Side-chain swaps in an antibody Fv against a phage protein

The target is a phage protein: MRDKRIHSELLYDIIGKHIQEEENITPYIEAIYVDMMNIIVVEYTFYNENGTRMLGQYPIGEVI

The starting Fv, numbered sequentially along each chain: VH: QVQLQESGAGLVKPSETLSLTCGVAGGSSTRAYRSWIRQPPGKGLEWIGEIVHDGLTIYNPSLKSRVTISVDTSKSQFSLKLSSVTAADTAVYYCARRGIVKHSEDDGHYWGQGTLVTVSS VL: DIQMTQSPSILSASVGDRVTITCRASQSISSFLAWYQQKPGKAPTLVIYDATNLASGVPSRFSGTESGTEFTLTISSLQPDDFATYYCQQQYNYPRTFGQGTKLEIK

Computed backbone of the complex, before any changes:
């Protein structure tokens, strides 16, 4: 069973800004999804100081 | 640089609660996955669960009813409690920390040395 | 649960050999795959993160690749320090799951 994906430009913007402010990076939000354990997870990418493309994951909550 | 060290009793009686604490030194960020992993002697690794920086706890469904993970940010510590233990819970227990944001030089993926907990009467 | 199937279980090799260890995920895990090295009596240490990125301080003879749900760890010229057990771990979905391990032994 595949994870459910959430597409919302507003959520992408809010979450991206949050990550940028908290971690001092410029993230690109790739997906927001709900996994099989009902965890809401943000998948993002960014470029580090060496120019390497990095993957990030940010669990932000759960569906009750 | 982050350093982790497990502490707690190495011998636990069946039906009692296994209790471990992970002390965290170095690194100033509270933004991390704080995890517990175990390894029965001679066997593979099993993820027990984690607590994320904001107090979100996520447990392996196989252990969920028996597991509690908590954090004490004032002491730079996080802990594991596993209730109702049996011989099957005998393992080396590791704590681990991984930063929410990964950097090229420091993936933030650090493990403690591990501590053997034996469940025996 | 996402099952991680690791092969081979035991790999016998000599110093200087090129070796490859494979890990297959039961579903897509988007490059969220780590490789760990574990020596007897020691904690695992990170070798590769995000499927292909070399962890800090790890020799360049280690490399990781990804193709679909198949991931590989390759050591281009085996050194005495490389004999250990290797584990993959998916970090995409909960629960986090490990492969069963590959023991790399001296031939």
């Amino acid at each position: 069973m595949r994870d459910k994906r959430i597409h919302s430009e507003l959520l992408y913007d809010i979450i991206g800004k949050h990550i940028q402010e908290e971690e001092n990076i410029t993230p690109y939000i790739e997906a927001i999804y709900v996994d099989m354990m009902n965890i809401i997870v943000v998948e993002y990418t960014f470029y580090n100081e060496n120019g390497t493309r990095m993957l990030g994951q940010y669990p932000i909550g759960e569906v009750i | 640089q982050v350093q982790l060290q497990e502490s707690g009793a190495g011998l636990v009686k069946p039906s009692e609660t296994l209790s471990l604490t992970c002390g965290v030194a170095g690194g100033s960020s509270t933004r991390a996955y704080r995890s517990w992993i175990r390894q029965p002697p001679g066997k593979g690794l099993e993820w027990i669960g984690e607590i994320v920086h904001d107090g979100l706890t996520i447990y392996n469904p196989s252990l969920k009813s028996r597991v509690t993970i908590s954090v004490d940010t004032s002491k730079s510590q996080f802990s594991l409690k596993l209730s109702s233990v049996t011989a099957a819970d005998t393992a080396v227990y590791y704590c681990a920390r991984r930063g929410i944001v990964k950097h090229s030089e420091d993936d933030g993926h650090y493990w403690g040395q591990g501590t053997l907990v034996t469940v025996s009467s | 649960d996402i099952q991680m199937t690791q092969s081979p279980s035991i790999l016998s090799a000599s110093v200087g050999d090129r070796v490859t260890i494979t890990c297959r995920a039961s579903q897509s895990i988007s490059s969220f795959l780590a490789w760990y090295q574990q020596k007897p009596g020691k904690a695992p240490t990170l070798v590769i993160y995000d499927a292909t990125n070399l962890a800090s301080g790890v020799p360049s003879r280690f490399s990781g690749t990804e193709s679909g749900t198949e991931f590989t760890l390759t050591i281009s010229s085996l050194q005495p320090d490389d004999f250990a057990t290797y584990y993959c771990q998916q970090q995409y979905n909960y629960p986090r799951t490990f492969g069963q391990g590959t023991k790399l032994e001296i031939k």

All structures and binding changes described here are computed predictions, not laboratory measurements.

Step 1. The predicted effect of VH p.His53Tyr/p.Ile100Leu on binding is neutral. VH His53 packs against and hydrogen-bonds to target Tyr58, whereas tyrosine bonds to the backbone of target Ile60. VH Leu100 preserves isoleucine's contact with target Tyr58 and adds a backbone hydrogen bond to target Tyr44. Gains and losses may balance, and the starting Fv remains the working design, the best so far.

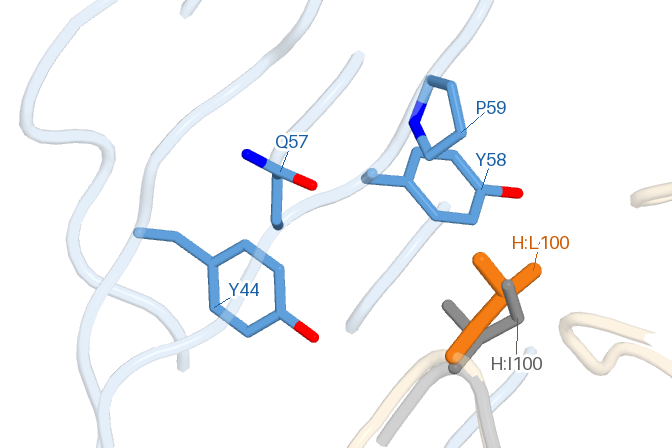
VH p.Ile100Leu, with the old side chain gray, the new one orange, and target Tyr44, Gln57, Tyr58 and Pro59 blue. Each close-up shows one of several predicted models, with close polar atoms joined by dashes; the discussion ignores those that don't recur across predictions.

Step 2. Here VH p.Ser104Tyr/VL p.Tyr94Met is examined. Predicted binding is diminished. In CDR-L3, VL Tyr94 rests against target Met37 and Ile39 and bonds through its backbone to target Asp35; methionine retains only the Met37 contact. VH residue 104 merely grazes the target in either form, making the VL swap the likelier cause. Neither is kept.

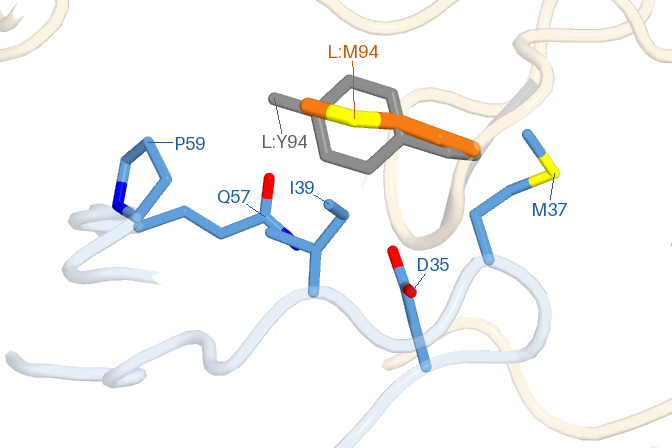
VL p.Tyr94Met with target Asp35, Met37 and Ile39.

Step 3. The thing to know about VH p.Arg31Gln/p.Val101Leu is that it leaves the predicted interaction about as strong as before. Glutamine gives up VH Arg31's salt bridges to target Glu22 and Glu23 and its hydrogen bond to target Tyr58. Leucine trades valine's contacts with target Ile25 and Phe46 for Ile19, Glu22 and Tyr58. The changes may offset each other, and the working design stands.

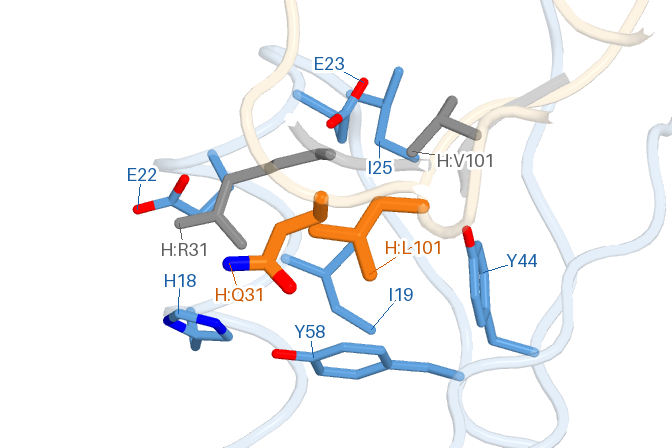
VH p.Arg31Gln/p.Val101Leu with target Ile19, Glu22, Glu23, Ile25 and Tyr58.

Step 4. A change is made to the binder: VL p.Gln27Asn/p.Tyr94Leu. The predicted outcome for binding is a decline. VL residue 27 loses only a faint contact with target Met1. VL Leu94 still meets target Met37 and Ile39, but the backbone bond to Asp35 disappears, as it does with methionine. The tyrosine ring may help position that backbone. Both swaps are dropped.

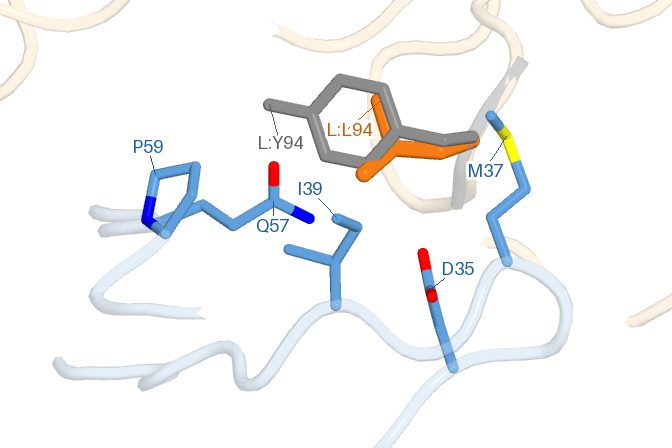
VL p.Tyr94Leu with target Asp35, Met37 and Ile39.

Step 5. The binder bearing VL p.Ile29Val/p.Ser30Arg is predicted to outperform the working design. VL Ser30, in CDR-L1, scarcely reaches target Glu43, while the longer, positive arginine forms a salt bridge with it. That attraction plausibly outweighs repulsion from nearby target Arg5. VL residue 29 stays off the target, though VL Ile2 and Asn93 gain contact with target Met36. Both swaps carry forward.

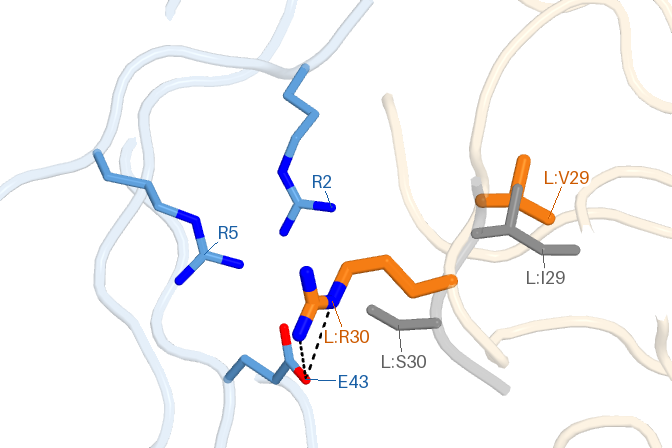
VL p.Ile29Val/p.Ser30Arg with target Arg2, Arg5 and Glu43.

Step 6. The binder bearing VH p.Ile58Leu/VL p.Phe32Ile is predicted to engage the target far less tightly than the working design does. VL Phe32 spans target Glu43, Leu55, Gly56 and Gln57, but the smaller isoleucine reaches only Gln57. VH Leu58 holds target Ile39 and loses Pro59, and VL Tyr94's bond to target Asp35 also goes. Losing the broad ring probably contributes. The pair is discarded.

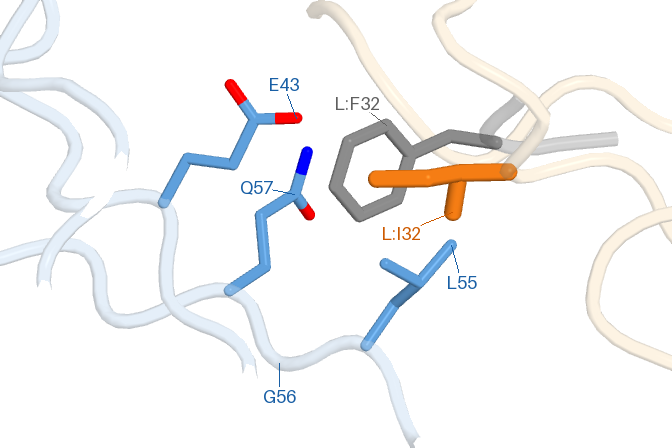
VL p.Phe32Ile with target Glu43, Leu55, Gly56 and Gln57.

Step 7. The computed effect of VH p.Gly55Glu/p.Ile58Met on binding is favorable. VH residue 55 has no lasting target contact before or after, and methionine keeps target Ile39 while releasing Pro59. Elsewhere, VH His53 and VL Asn93 gain hydrogen bonds to the backbones of target Pro59 and Met36, respectively, so the benefit may be indirect. Both CDR-H2 swaps join the working design.

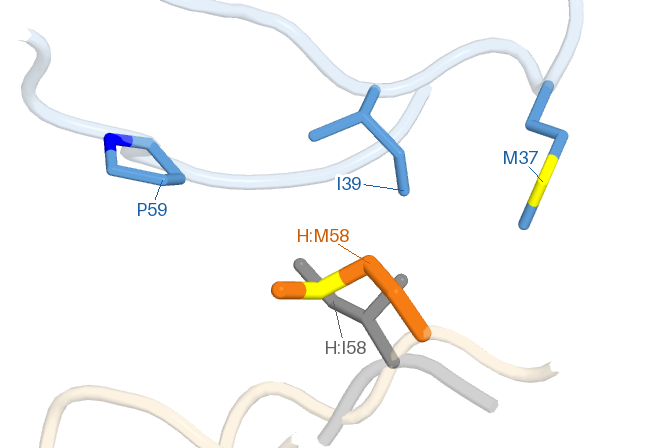
VH p.Ile58Met with target Met37, Ile39 and Pro59.

Step 8. Here VH p.Ser104Lys is examined. Modelled binding is essentially unaffected. In the working design, this CDR-H3 serine now hydrogen-bonds to target Glu49, while lysine finds no stable partner. The bond seems to be worth little, perhaps because water can replace it. Serine stays.

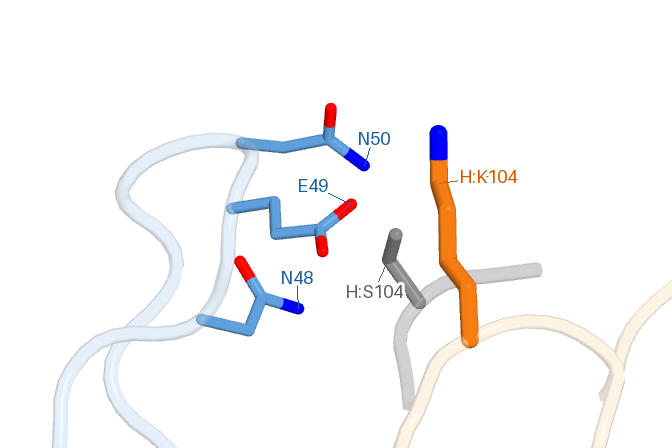
VH p.Ser104Lys with target Asn48, Glu49 and Asn50.

Step 9. The thing to know about VH p.Tyr33Phe is that it strengthens the predicted interaction. Removing this CDR-H1 hydroxyl sacrifices a hydrogen bond to the backbone of target Gln57, while the ring remains against target Pro59. The contacts alone do not explain the gain; possibly the bond does not repay the cost of stripping water from the hydroxyl. Phenylalanine is kept.

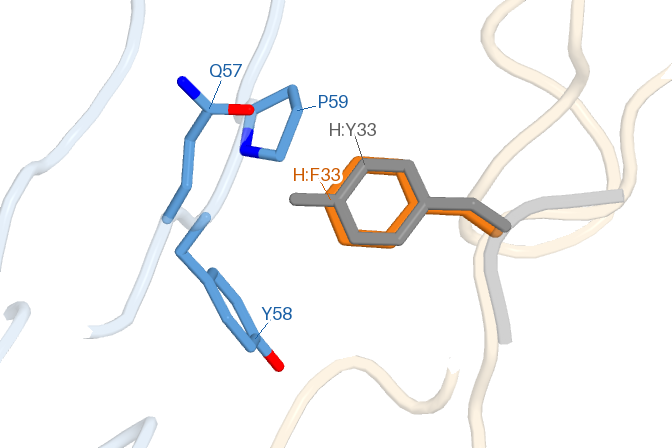
VH p.Tyr33Phe with target Gln57, Tyr58 and Pro59.

Step 10. A change is made to the binder: VH p.Leu56Arg/VL p.Arg30Lys. The expected outcome for binding is a steep decline. VH Leu56 lies against target Pro59 and Gly61, which arginine only skims, suggesting that this patch suits a nonpolar side chain. VL Lys30 preserves the salt bridge to target Glu43. Hydrogen bonds from VH His53 to target Pro59 and VL Tyr92 to target Asp3 vanish, so either swap may contribute. Neither survives.

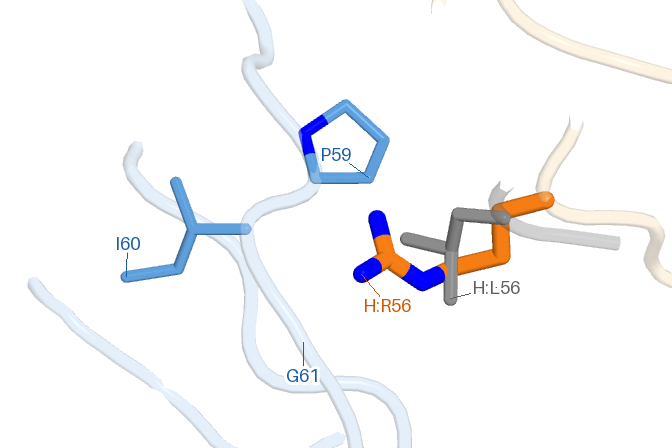
VH p.Leu56Arg with target Pro59, Ile60 and Gly61.

Step 11. The binder bearing VH p.Met58Ile/VL p.Asn93Gln is predicted to perform like the working design. Isoleucine meets target Ile39 as methionine does. Glutamine, also an amide, reproduces asparagine's packing against target Asp35 and Met36 and its bond to the Met36 backbone. Similar chemistry appears to do the same job, and the working design is unchanged.

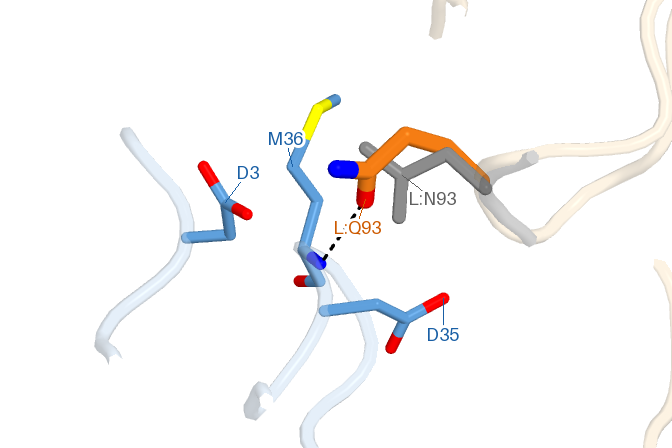
VL p.Asn93Gln with target Asp3, Asp35 and Met36.

Step 12. The binder bearing VH p.Val101Leu is expected to engage the target less tightly than the working design does. In CDR-H3, valine nestles against target Glu23, Ile25 and Phe46; leucine exchanges the last two for Tyr44 and Tyr58. Compact valine seems to fit this hydrophobic spot better. The neutral result in step 3 involves a second swap and an earlier background, either of which could mask the cost. Valine stays.

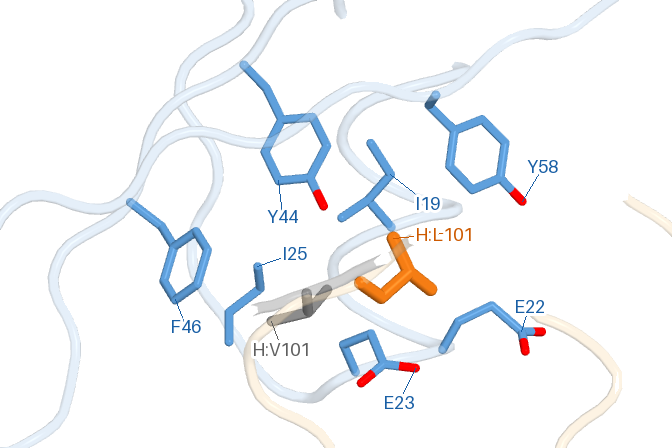
VH p.Val101Leu with target Glu23, Ile25, Tyr44, Phe46 and Tyr58.

Step 13. The modelled effect of VH p.Gly99Pro/p.His109Thr on binding is favorable. Neither CDR-H3 position holds a target contact before or after. However, VH Phe33 now packs against target Gln57, and VH Arg98 hydrogen-bonds to it. Replacing flexible glycine with proline may steady the loop, though threonine's share cannot be separated. Both carry forward.

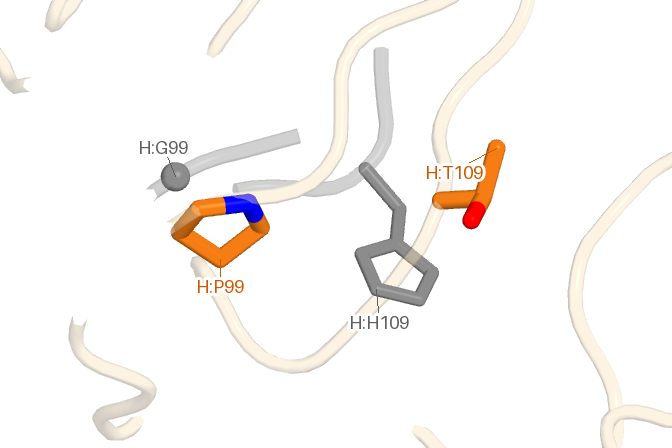
VH p.Gly99Pro/p.His109Thr, with no target residue near enough to draw.

Step 14. Here VL p.Ser31Val/p.Phe32Ile is examined. Computed binding is diminished. VL residue 31 only brushes target Leu55 either way, while isoleucine shrinks phenylalanine's wide footprint to Leu55 alone. The new VH Phe33 and Arg98 contacts with target Gln57 also disappear. Together with step 6, this suggests that the ring matters. Both swaps are dropped.

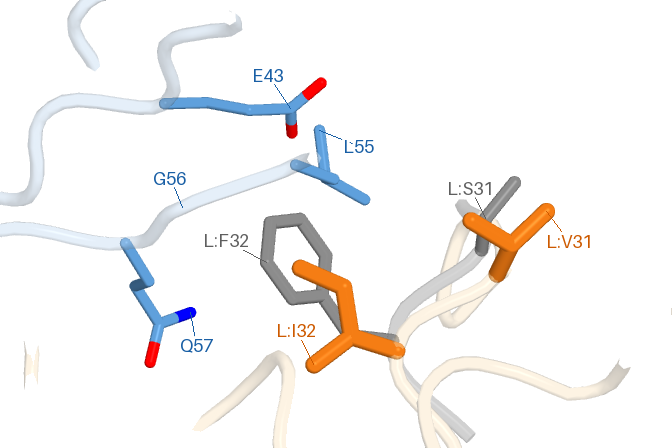
VL p.Ser31Val/p.Phe32Ile with target Glu43, Leu55, Gly56 and Gln57.

Step 15. The thing to know about VH p.Ser104His is that it leaves predicted binding much the same. Serine bonds to target Glu49 through both backbone and side chain, whereas histidine makes only glancing contact. As with lysine, bonds to this target loop appear dispensable. The swap is not adopted.

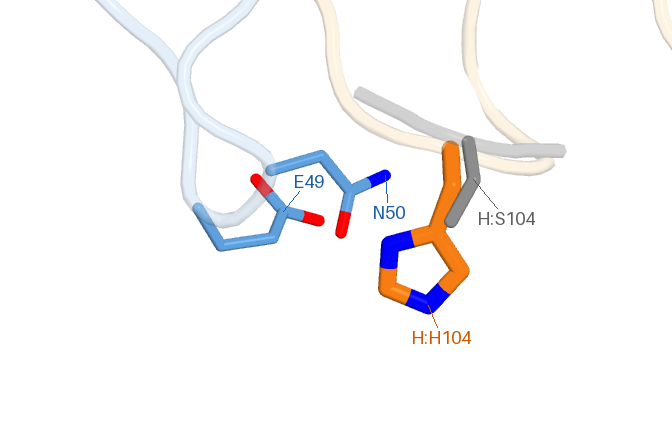
VH p.Ser104His with target Glu49 and Asn50.

Step 16. A change is made to the binder: VL p.Gln27Trp/p.Gln91Ser. The predicted outcome for binding is no appreciable change. Tryptophan settles against target Met1, Arg2 and Met36, which glutamine hardly reaches, but these loop residues may be too mobile to reward packing. VL residue 91 bonds to target Gln57 through its backbone, so serine preserves the link. Neither swap is kept.

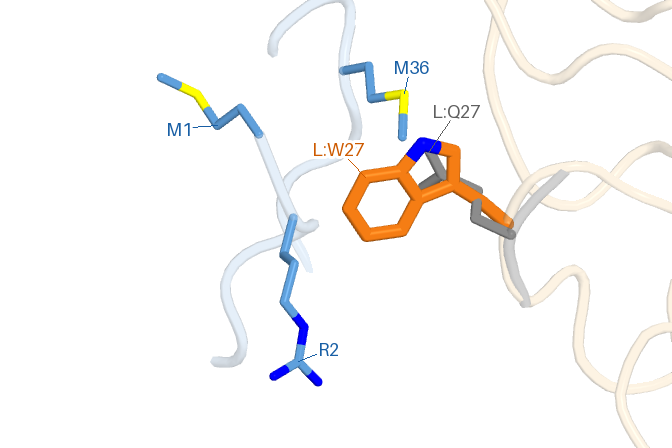
VL p.Gln27Trp with target Met1, Arg2 and Met36.

The best design is the one from step 13, carrying VH p.Tyr33Phe/p.Gly55Glu/p.Ile58Met/p.Gly99Pro/p.His109Thr and VL p.Ile29Val/p.Ser30Arg. It is predicted to bind far better than the start, with a confidently modelled interface.

Its sequence: VH: QVQLQESGAGLVKPSETLSLTCGVAGGSSTRAFRSWIRQPPGKGLEWIGEIVHDELTMYNPSLKSRVTISVDTSKSQFSLKLSSVTAADTAVYYCARRPIVKHSEDDGTYWGQGTLVTVSS VL: DIQMTQSPSILSASVGDRVTITCRASQSVRSFLAWYQQKPGKAPTLVIYDATNLASGVPSRFSGTESGTEFTLTISSLQPDDFATYYCQQQYNYPRTFGQGTKLEIK

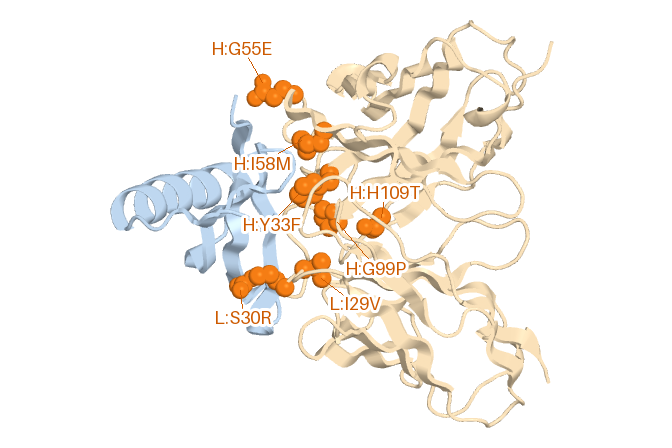
The final complex, with the target pale blue, the binder pale orange and side chains that differ from the start as orange spheres.

Against this target, the predictions favor aromatic and nonpolar cover along the strand residues from Leu55 to Gly61: phenylalanine at VL 32, phenylalanine over tyrosine at VH 33, and leucine at VH 56. They also favor compact valine at VH 101 against target Ile25 and Phe46, tyrosine at VL 94 beside target Asp35, Met37 and Ile39, and arginine at VL 30 opposite target Glu43. VH Pro99 with Thr109, and VH Glu55 with Met58, help as pairs, perhaps by positioning their neighbors.

The predictions argue against aliphatic replacements for the rings at VL 32 and 94, arginine at VH 56, and leucine at VH 101, although only the last is tested alone. They show little reward for larger side chains at VH 104 or VL 27, so an added contact should not be assumed to make a better design.